Designing a minibinder for a Sulfuriferula polyketide cyclase

How does a small helical protein hold on to a surface of strands and loops that mixes arginines, small polar side chains and methionines? Charged and polar groups are already well served by water, so a binder must offer them partners in just the right places. The target here is a polyketide cyclase from Sulfuriferula, or possibly one domain of it.

Target sequence: MDWSHIIIPEIPVAAILQHCTLANLPRLCTDVYHVEDIVADGSTARTECLWGVFELECRPIRNGIRYALTSCPNAFQWTVTSRHGETVVHGSINQMTPDPEFAESIAEFLQNFHSGLRQQAHRNDNPPSEP

Starting binder, 94 residues: SKEEEFDKIFEKFKKEIEKLAEEYVKKYNVEEAKKSFGQFLYEAENMDDEFSLEELLNSLENIMKQLGKIDKELLEKMKKAVIEFFKEVEKLYQ

Folding the sequences together gives this model.
Amino acid sequence: MDWSHIIIPEIPVAAILQHCTLANLPRLCTDVYHVEDIVADGSTARTECLWGVFELECRPIRNGIRYALTSCPNAFQWTVTSRHGETVVHGSINQMTPDPEFAESIAEFLQNFHSGLRQQAHRNDNPPSEP
Amino acid sequence: SKEEEFDKIFEKFKKEIEKLAEEYVKKYNVEEAKKSFGQFLYEAENMDDEFSLEELLNSLENIMKQLGKIDKELLEKMKKAVIEFFKEVEKLYQ
């Protein structure tokens, strides 16, 4: 099962790589409470989120970034990719028909992440006092 | 450009997976398979590194398990297509 949210105009991949880090994740998504034990290259950590405690990965991919809860039995992962004039937040799990309450919580998580990412992008555009 | 070359490589791979998915749907009459393999192709387009290869191979097996009809021959053909896709992409960016 999967979910998608679109951002227009496209956020540059360089900006995605800058903002979509493990350290910044709690600022991007209010359902991520804490990220700790971030390894030196920033690729893995441990997170506390609305579902509990998980091992977390963040990796560059084609045109963006991928997050994964690597210890999650449902294999929850989401990506931020920019191409064709838009940025897409896409999430998926390995279940076709998840429990409705669980599916609703994933939809909430991805909506909150999408909102936080949009706000980060607008903040970079809004506070220019220098032409 | 490399981006145009990638799109050609991915389109070839996508057509092979769609062909095999169509064979699966016809053989088992499981319409949900089209959506599941479509989601797989979306993820594969964005996840083209060596770390992602193992995850995509496991995802193919999981899709068939959840559809309730594991076809070892079709699964092997799909896995081979994924491996060839990753080899072609690796050559493009070397």
């Amino acid at each position: 099962m999967d979910w998608s949210h679109i951002i227009i105009p496209e956020i540059p991949v360089a900006a995605i790589l800058q903002h979509c880090t493990l350290a910044n994740l709690p600022r991007l998504c209010t359902d991520v409470y804490h990220v700790e034990d971030i390894v030196a290259d920033g690729s893995t950590a441990r997170t506390e989120c609305l579902w509990g405690v998980f091992e977390l990965e963040c990796r560059p991919i084609r045109n963006g970034i991928r997050y994964a809860l690597t210890s999650c039995p449902n294999a929850f992962q989401w990506t931020v990719t920019s191409r064709h004039g838009e940025t897409v937040v896409h999430g998926s799990i390995n279940q076709m028909t998840p429990d409705p309450e669980f599916a609703e919580s994933i939809a909430e998580f991805l909506q909150n992440f999408h909102s936080g990412l949009r706000q980060q992008a607008h903040r970079n555009d809004n506070p220019p006092s220098e032409p | 450009s490399k981006e145009e070359e990638f799109d050609k490589i991915f389109e070839k791979f996508k057509k092979e997976i769609e062909k095999l998915a169509e064979e699966y749907v016809k053989k088992y009459n499981v319409e949900e398979a089209k959506k599941s393999f479509g989601q797989f192709l979306y993820e594969a387009e964005n996840m083209d590194d060596e770390f992602s290869l193992e995850e995509l191979l496991n995802s193919l097996e999981n899709i068939m398990k959840q559809l309730g009809k594991i076809d070892k021959e079709l699964l092997e053909k799909m896995k081979k297509a994924v491996i060839e896709f990753f080899k072609e992409v690796e050559k493009l960016y070397q």

Every structure here is modeled, and every statement about binding is a prediction from those models, not a measurement. Each mutant is made from, and compared with, the best design so far, called the parent.

1. What happens when S36P, Q39N and E43N in helix 2 are combined with M47P in the following loop? Prediction: binding is weaker, and the parent stays. The mutant has no reliable placement on the target. In the parent, Gln39 rests against the target's Met1 and Asp2, Glu43 hydrogen-bonds to its Ser92, and Met47 lies against its Arg66. Shorter side chains or a proline within the helix could be responsible, but their effects cannot be separated.

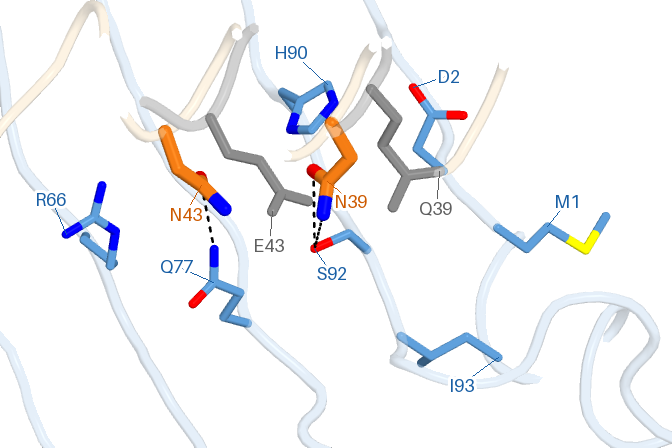
Q39N and E43N near the target's Met1, Asp2 and Ser92, with old side chains gray, new ones orange and target residues blue. The close-ups each come from a single predicted structure, whose polar contacts are dashed; the discussion ignores those that don't recur across predictions.

2. How does N46H, in the loop after helix 2, affect the complex? Prediction: binding is essentially unchanged, so the mutation is not kept. Like asparagine, histidine touches the target's Thr81 and makes a backbone-to-backbone hydrogen bond with its Arg62, a bond that needs no particular side chain.

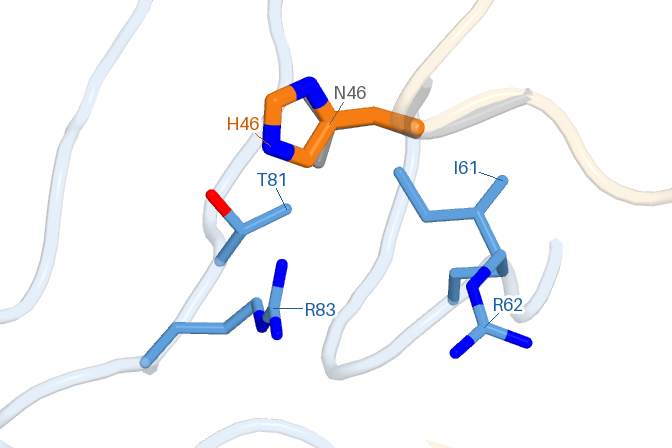
N46H beside the target's Arg62 and Thr81.

3. What does G38K do in helix 2? Prediction: binding is stronger, and this mutant becomes the parent. Neither glycine nor lysine makes a lasting target contact here, although the binder's Ile63 now meets the target's Met96. Lysine suits a helix better than glycine does, so the benefit may be indirect.

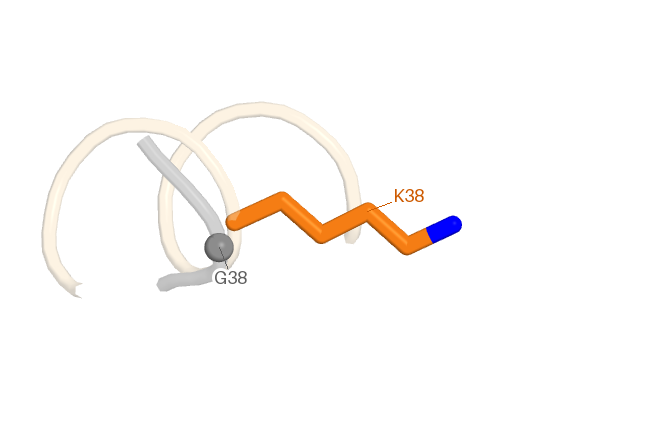
G38K, with no target residue close enough to draw.

4. What follows from F6L in helix 1? Prediction: the mutation is strongly disfavored by the calculation and is dropped. Phe6 lies against the target's Arg62, whereas the leucine mutant finds no dependable pose. A flat ring may suit arginine's planar guanidinium group better than a branched aliphatic side chain does.

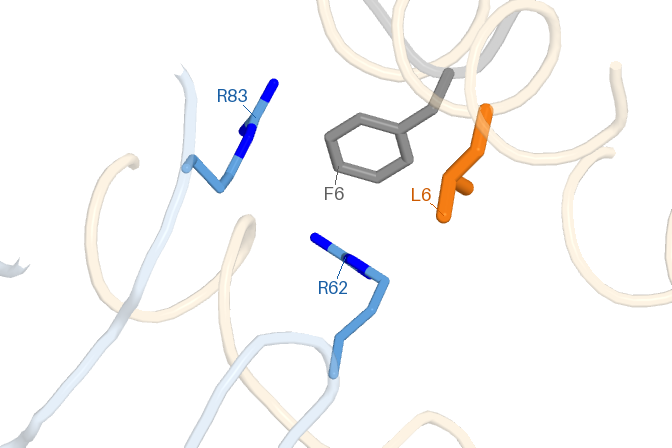
F6L near the target's Arg62 and Arg83.

5. How does Y42H in helix 2 fare? Prediction: it greatly destabilizes the complex, and the parent stands. Tyr42 leans on the target's His90, and with histidine the model cannot settle on a placement. In this parent, the smaller ring may leave too little contact.

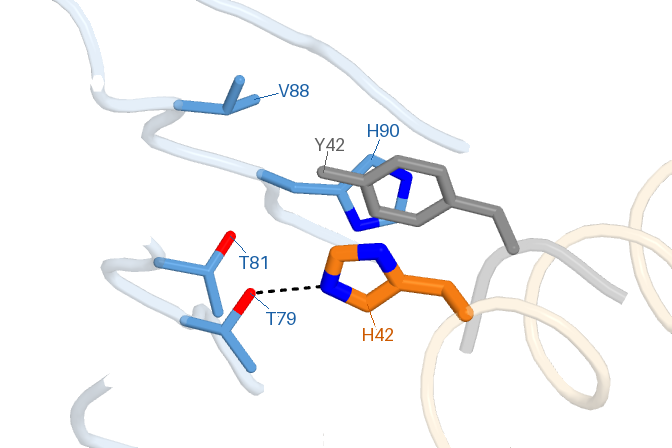
Y42H near the target's Thr79 and His90.

6. What about Q39H, a turn earlier in the same helix? Prediction: binding is much weaker, so Gln39 remains. Glutamine nestles against the target's Met1 and Asp2 and hydrogen-bonds to the Met1 backbone. Histidine only grazes Asp2, Gln77, His90 and Ser92, perhaps because its rigid ring fits poorly. The binder's Ile63 also leaves Met96, and a new bond from its Asn46 to the target's Asn63 does not compensate.

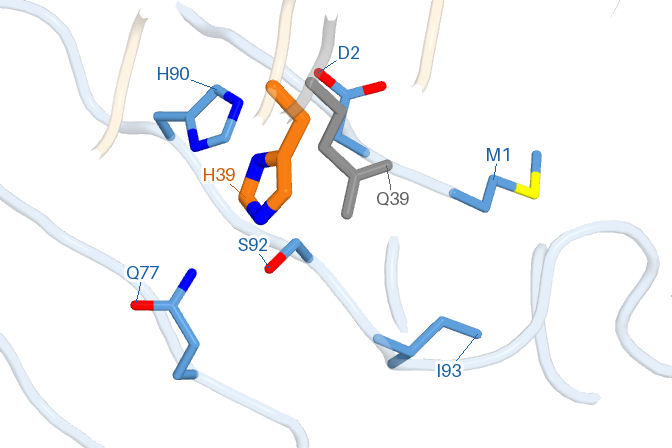
Q39H among the target's Met1, Asp2, His90 and Ser92.

7. Does E3D, which shortens an acidic side chain in helix 1, make a difference? Prediction: the calculation strongly disfavors it, and it is discarded. No credible pose emerges, yet Glu3 has no persistent target contact in this parent. The contacts do not explain the result.

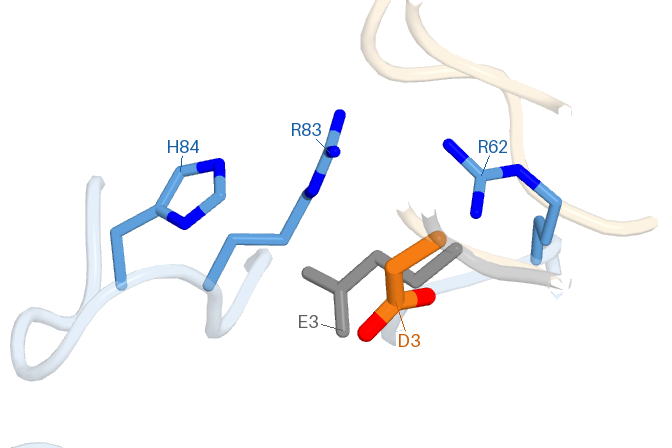
E3D, laid onto the parent's pose, near the target's Arg62, Arg83 and His84.

8. What comes of E43S, E45R, N46R and M47E, spanning the end of helix 2 and the loop? Prediction: binding is far weaker, and none is kept. The mutant lacks a reliable pose. The parent uses these positions to contact the target's Ser92, Arg62, Arg83, Thr81 and Arg66, including a salt bridge from Glu45 to Arg83. Adding arginines opposite an arginine-rich surface plausibly causes repulsion, though no single mutation can be blamed.

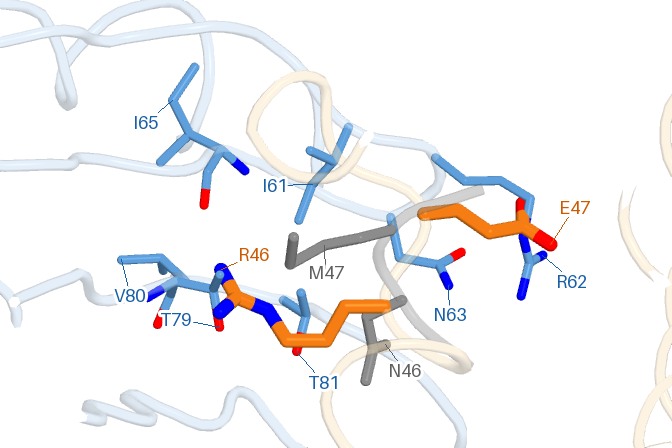
N46R and M47E, laid onto the parent's pose, near the target's Arg62, Asn63 and Thr81.

9. How does Q66L in helix 3 compare with the parent? Prediction: it destabilizes the complex and is set aside. Gln66 hydrogen-bonds to the backbone of the target's Asn94 and Met96 and touches the Met96 side chain. Leucine cannot make those bonds and merely brushes Asn94, which likely outweighs a new contact between the binder's Gln39 and the target's Ser92.

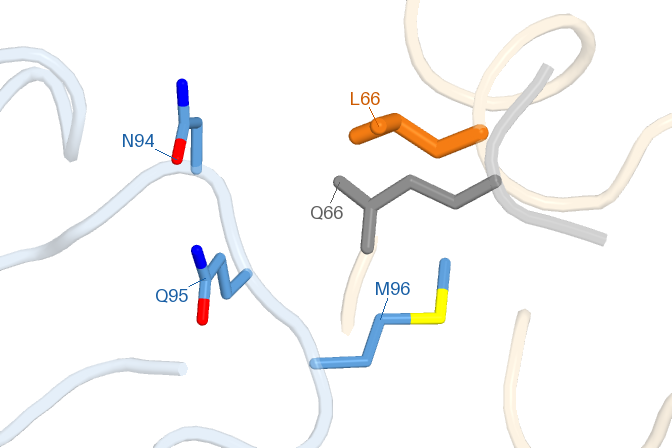
Q66L beside the target's Asn94, Gln95 and Met96.

10. What happens when K35S, Q39S and Y42H in helix 2 join N46H in the loop? Prediction: the combination is favored by the calculation and becomes the parent. Where Lys35 hardly reaches the target's Asp2, Ser35 hydrogen-bonds to it and touches Met1, while Ser39 gives up glutamine's hold there. His42 keeps the His90 contact and adds a hydrogen bond to Thr79, and His46 bonds to the Arg62 backbone. Elsewhere, the binder's Asp7 gains the target's His84 and Glu32 gains Met96 and Thr97, while its bonds from Glu43 to Ser92, Glu55 to Arg59 and Gln66 to Met96 disappear. Alone, Y42H is strongly disfavored and N46H neutral, so context evidently matters, and no single mutation earns the credit.

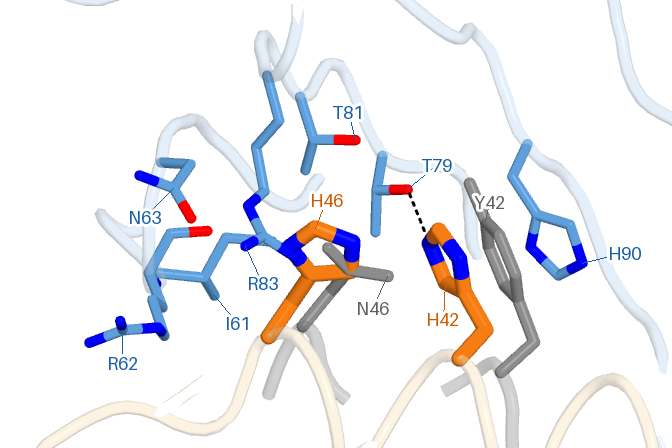
N46H and Y42H near the target's Arg62, Thr79, Thr81 and His90.

11. What is the effect of S35W, K38Y and E45W in helix 2 with L67P in helix 3? Prediction: binding is much weaker, and the parent is retained. The model finds no convincing placement. The mutations remove Ser35's hydrogen bonding and Lys38's salt bridge to the target's Asp2, Glu45's salt bridge to Arg83, and Leu67's contact with Met96. Bulky rings, lost charges and a helix-breaking proline are all possible causes.

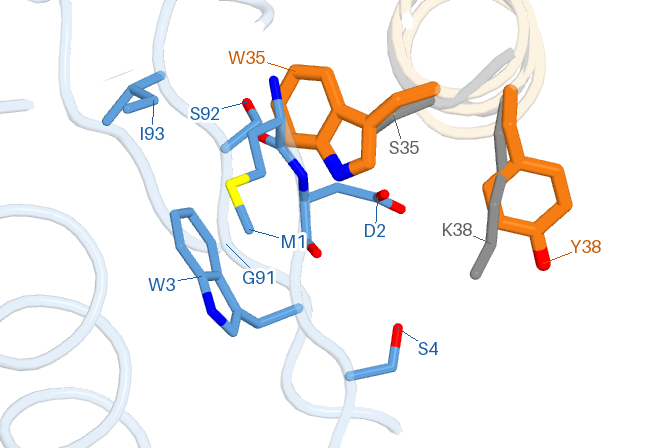
K38Y and S35W, laid onto the parent's pose, near the target's Met1, Asp2 and Ser4.

12. What does E32A do in helix 2? Prediction: it sharply destabilizes the complex, so Glu32 stays. Glutamate lies along the target's Met96 and Thr97, but alanine reaches only Met96. The binder's Asp48 also loses its salt bridge to the target's Arg59, suggesting that the longer side chain helps seat the binder as a whole.

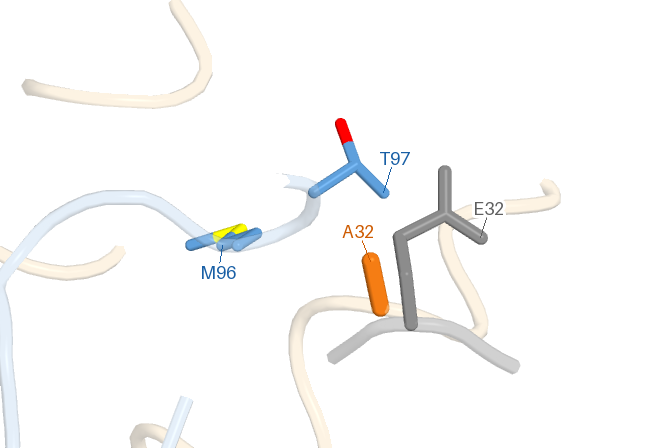
E32A beside the target's Met96 and Thr97.

13. How does F6H in helix 1 fare? Prediction: binding is about the same, and Phe6 is retained. Histidine keeps the contact with the target's Arg62 and adds a hydrogen bond. The binder's Asp7 and Glu45 also gain bonds to Arg62, while its Tyr93 loses one, Glu3 loses Arg83 and Asp7 loses His84. Set beside F6L, this supports a preference for a flat ring.

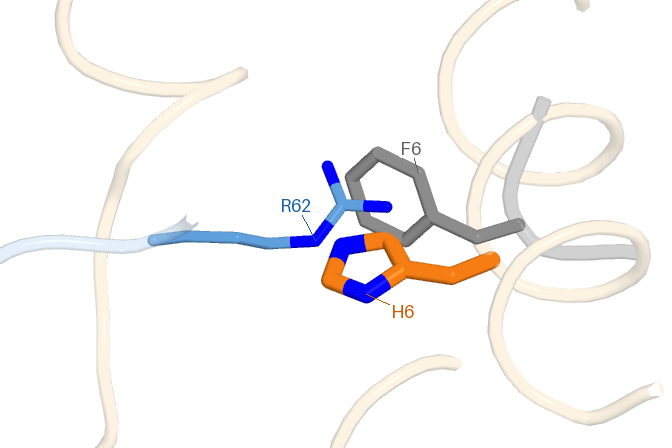
F6H against the target's Arg62.

14. What results from D48G in the loop? Prediction: binding is weaker, and the mutation is not adopted. Asp48 forms a salt bridge with the target's Arg59, while glycine only skims Arg62. The binder's Glu45 gains a backbone hydrogen bond to Arg62, but that apparently cannot make up for the missing charge or a looser loop.

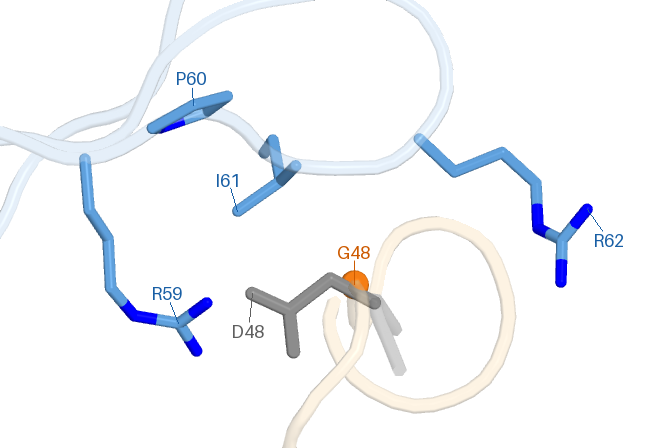
D48G near the target's Arg59 and Arg62.

15. What about E3G in helix 1, A33V and K38E in helix 2, and Y93F in helix 4? Prediction: the set is heavily disfavored by the calculation and is dropped. No reliable pose remains. In this parent, Glu3 pairs with the target's Arg83, Lys38 pairs with Asp2, Tyr93 hydrogen-bonds to Arg62, and Ala33 grazes Met96. Placing glutamate opposite Asp2 may be repulsive, but the other mutations could matter as much.

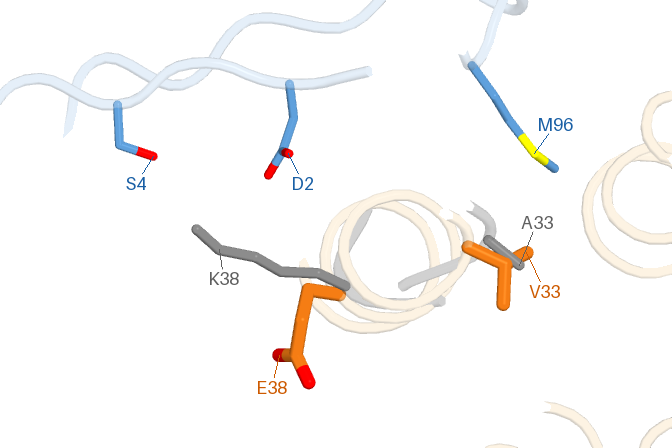
K38E and A33V near the target's Asp2, Ser4 and Met96.

16. What follows from F6T and D7G in helix 1, E45K in helix 2 and H46N in the loop? Prediction: binding is far weaker, leaving the parent in place. The mutant cannot be placed with confidence. It loses the ring against the target's Arg62, both acids paired with Arg83, and the histidine beside Thr81. The changed charge around Arg83 is a plausible but unisolated cause.

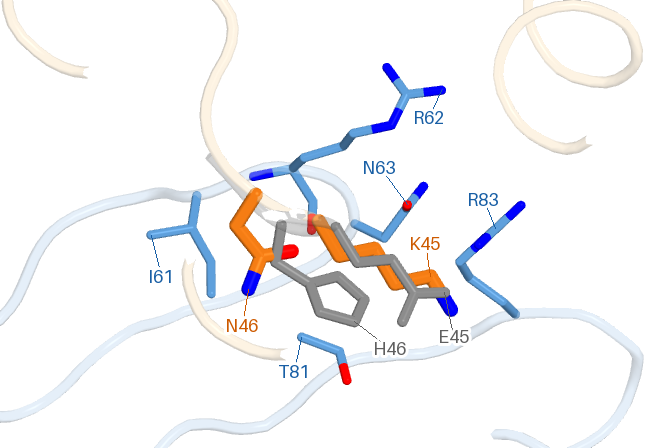
H46N and E45K, laid onto the parent's pose, near the target's Arg62, Thr81 and Arg83.

17. How does M47P in the loop behave on its own? Prediction: it stabilizes the complex, and this mutant becomes the parent. Met47 scarcely meets the target's Arg62, whereas Pro47 sits against it and takes over the backbone-to-backbone hydrogen bond from His46. The binder's Asp7 and Glu45 gain bonds to Arg62 and His46 touches the target's Ile61, although Asp7 releases His84 and Tyr93 releases Arg62. Proline may hold the loop in a suitable shape. It also appears in mutant 1, showing that a disfavored group can conceal a mutation that helps in another setting.

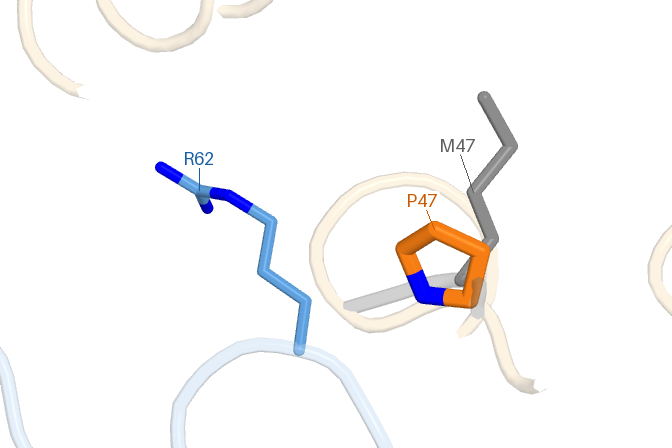
M47P beside the target's Arg62.

18. What does E43D do in helix 2? Prediction: binding is little changed, and Glu43 stays. Both acids hydrogen-bond to the target's Gln77, so either length seems adequate.

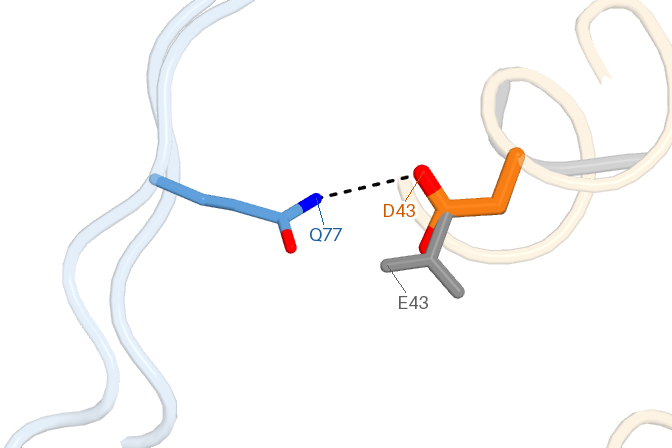
E43D beside the target's Gln77.

The best design overall is mutant 17, carrying K35S, G38K, Q39S, Y42H, N46H and M47P. Its modeled interface is confident, and its predicted binding is far stronger than that of the starting design.

Final binder: SKEEEFDKIFEKFKKEIEKLAEEYVKKYNVEEAKSSFKSFLHEAEHPDDEFSLEELLNSLENIMKQLGKIDKELLEKMKKAVIEFFKEVEKLYQ

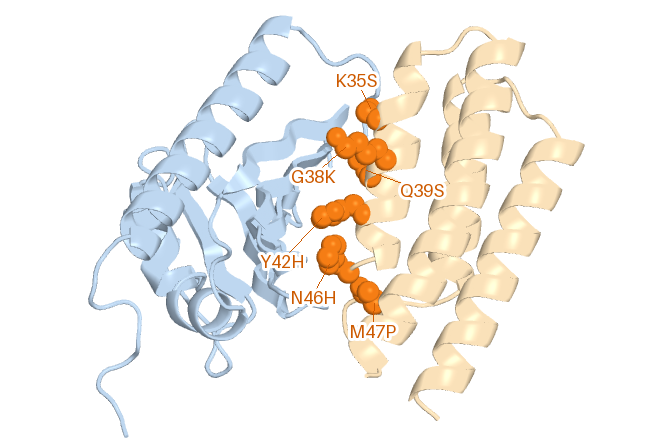
The whole final complex, with the target pale blue, the binder pale orange and side chains that differ from the start as orange spheres.

What does this target want from a binder? The predictions favor acidic side chains facing its arginines: Glu3 and Asp7 at Arg62, Asp7 and Glu45 at Arg83, and Asp48, Asp49 and Glu50 at Arg59, with Asp48 also reaching Arg66. Of these, only positions 3 and 48 are tested singly. The target's Arg62 is a hub, best served by a flat ring at binder position 6 and by backbone hydrogen bonds from a loop containing Pro47.

Along helix 2, the calculation favors a long side chain at 32 against the target's Met96 and Thr97, lysine at 38 opposite Asp2, and either acid at 43 beside Gln77. Ser35, Ser39, His42 and His46 are favored as a set, with His42 meeting the target's Thr79 and His90. In helix 3, position 66 prefers a side chain that can hydrogen-bond to the target's Asn94 backbone, while Leu67 covers Met96.

The predictions argue against shortening Glu3 or Glu32, removing Asp48, placing leucine at 6 or 66, and introducing histidine alone at 39 or 42. Combinations that put like charges face to face are also disfavored, although those mutations are never tested separately.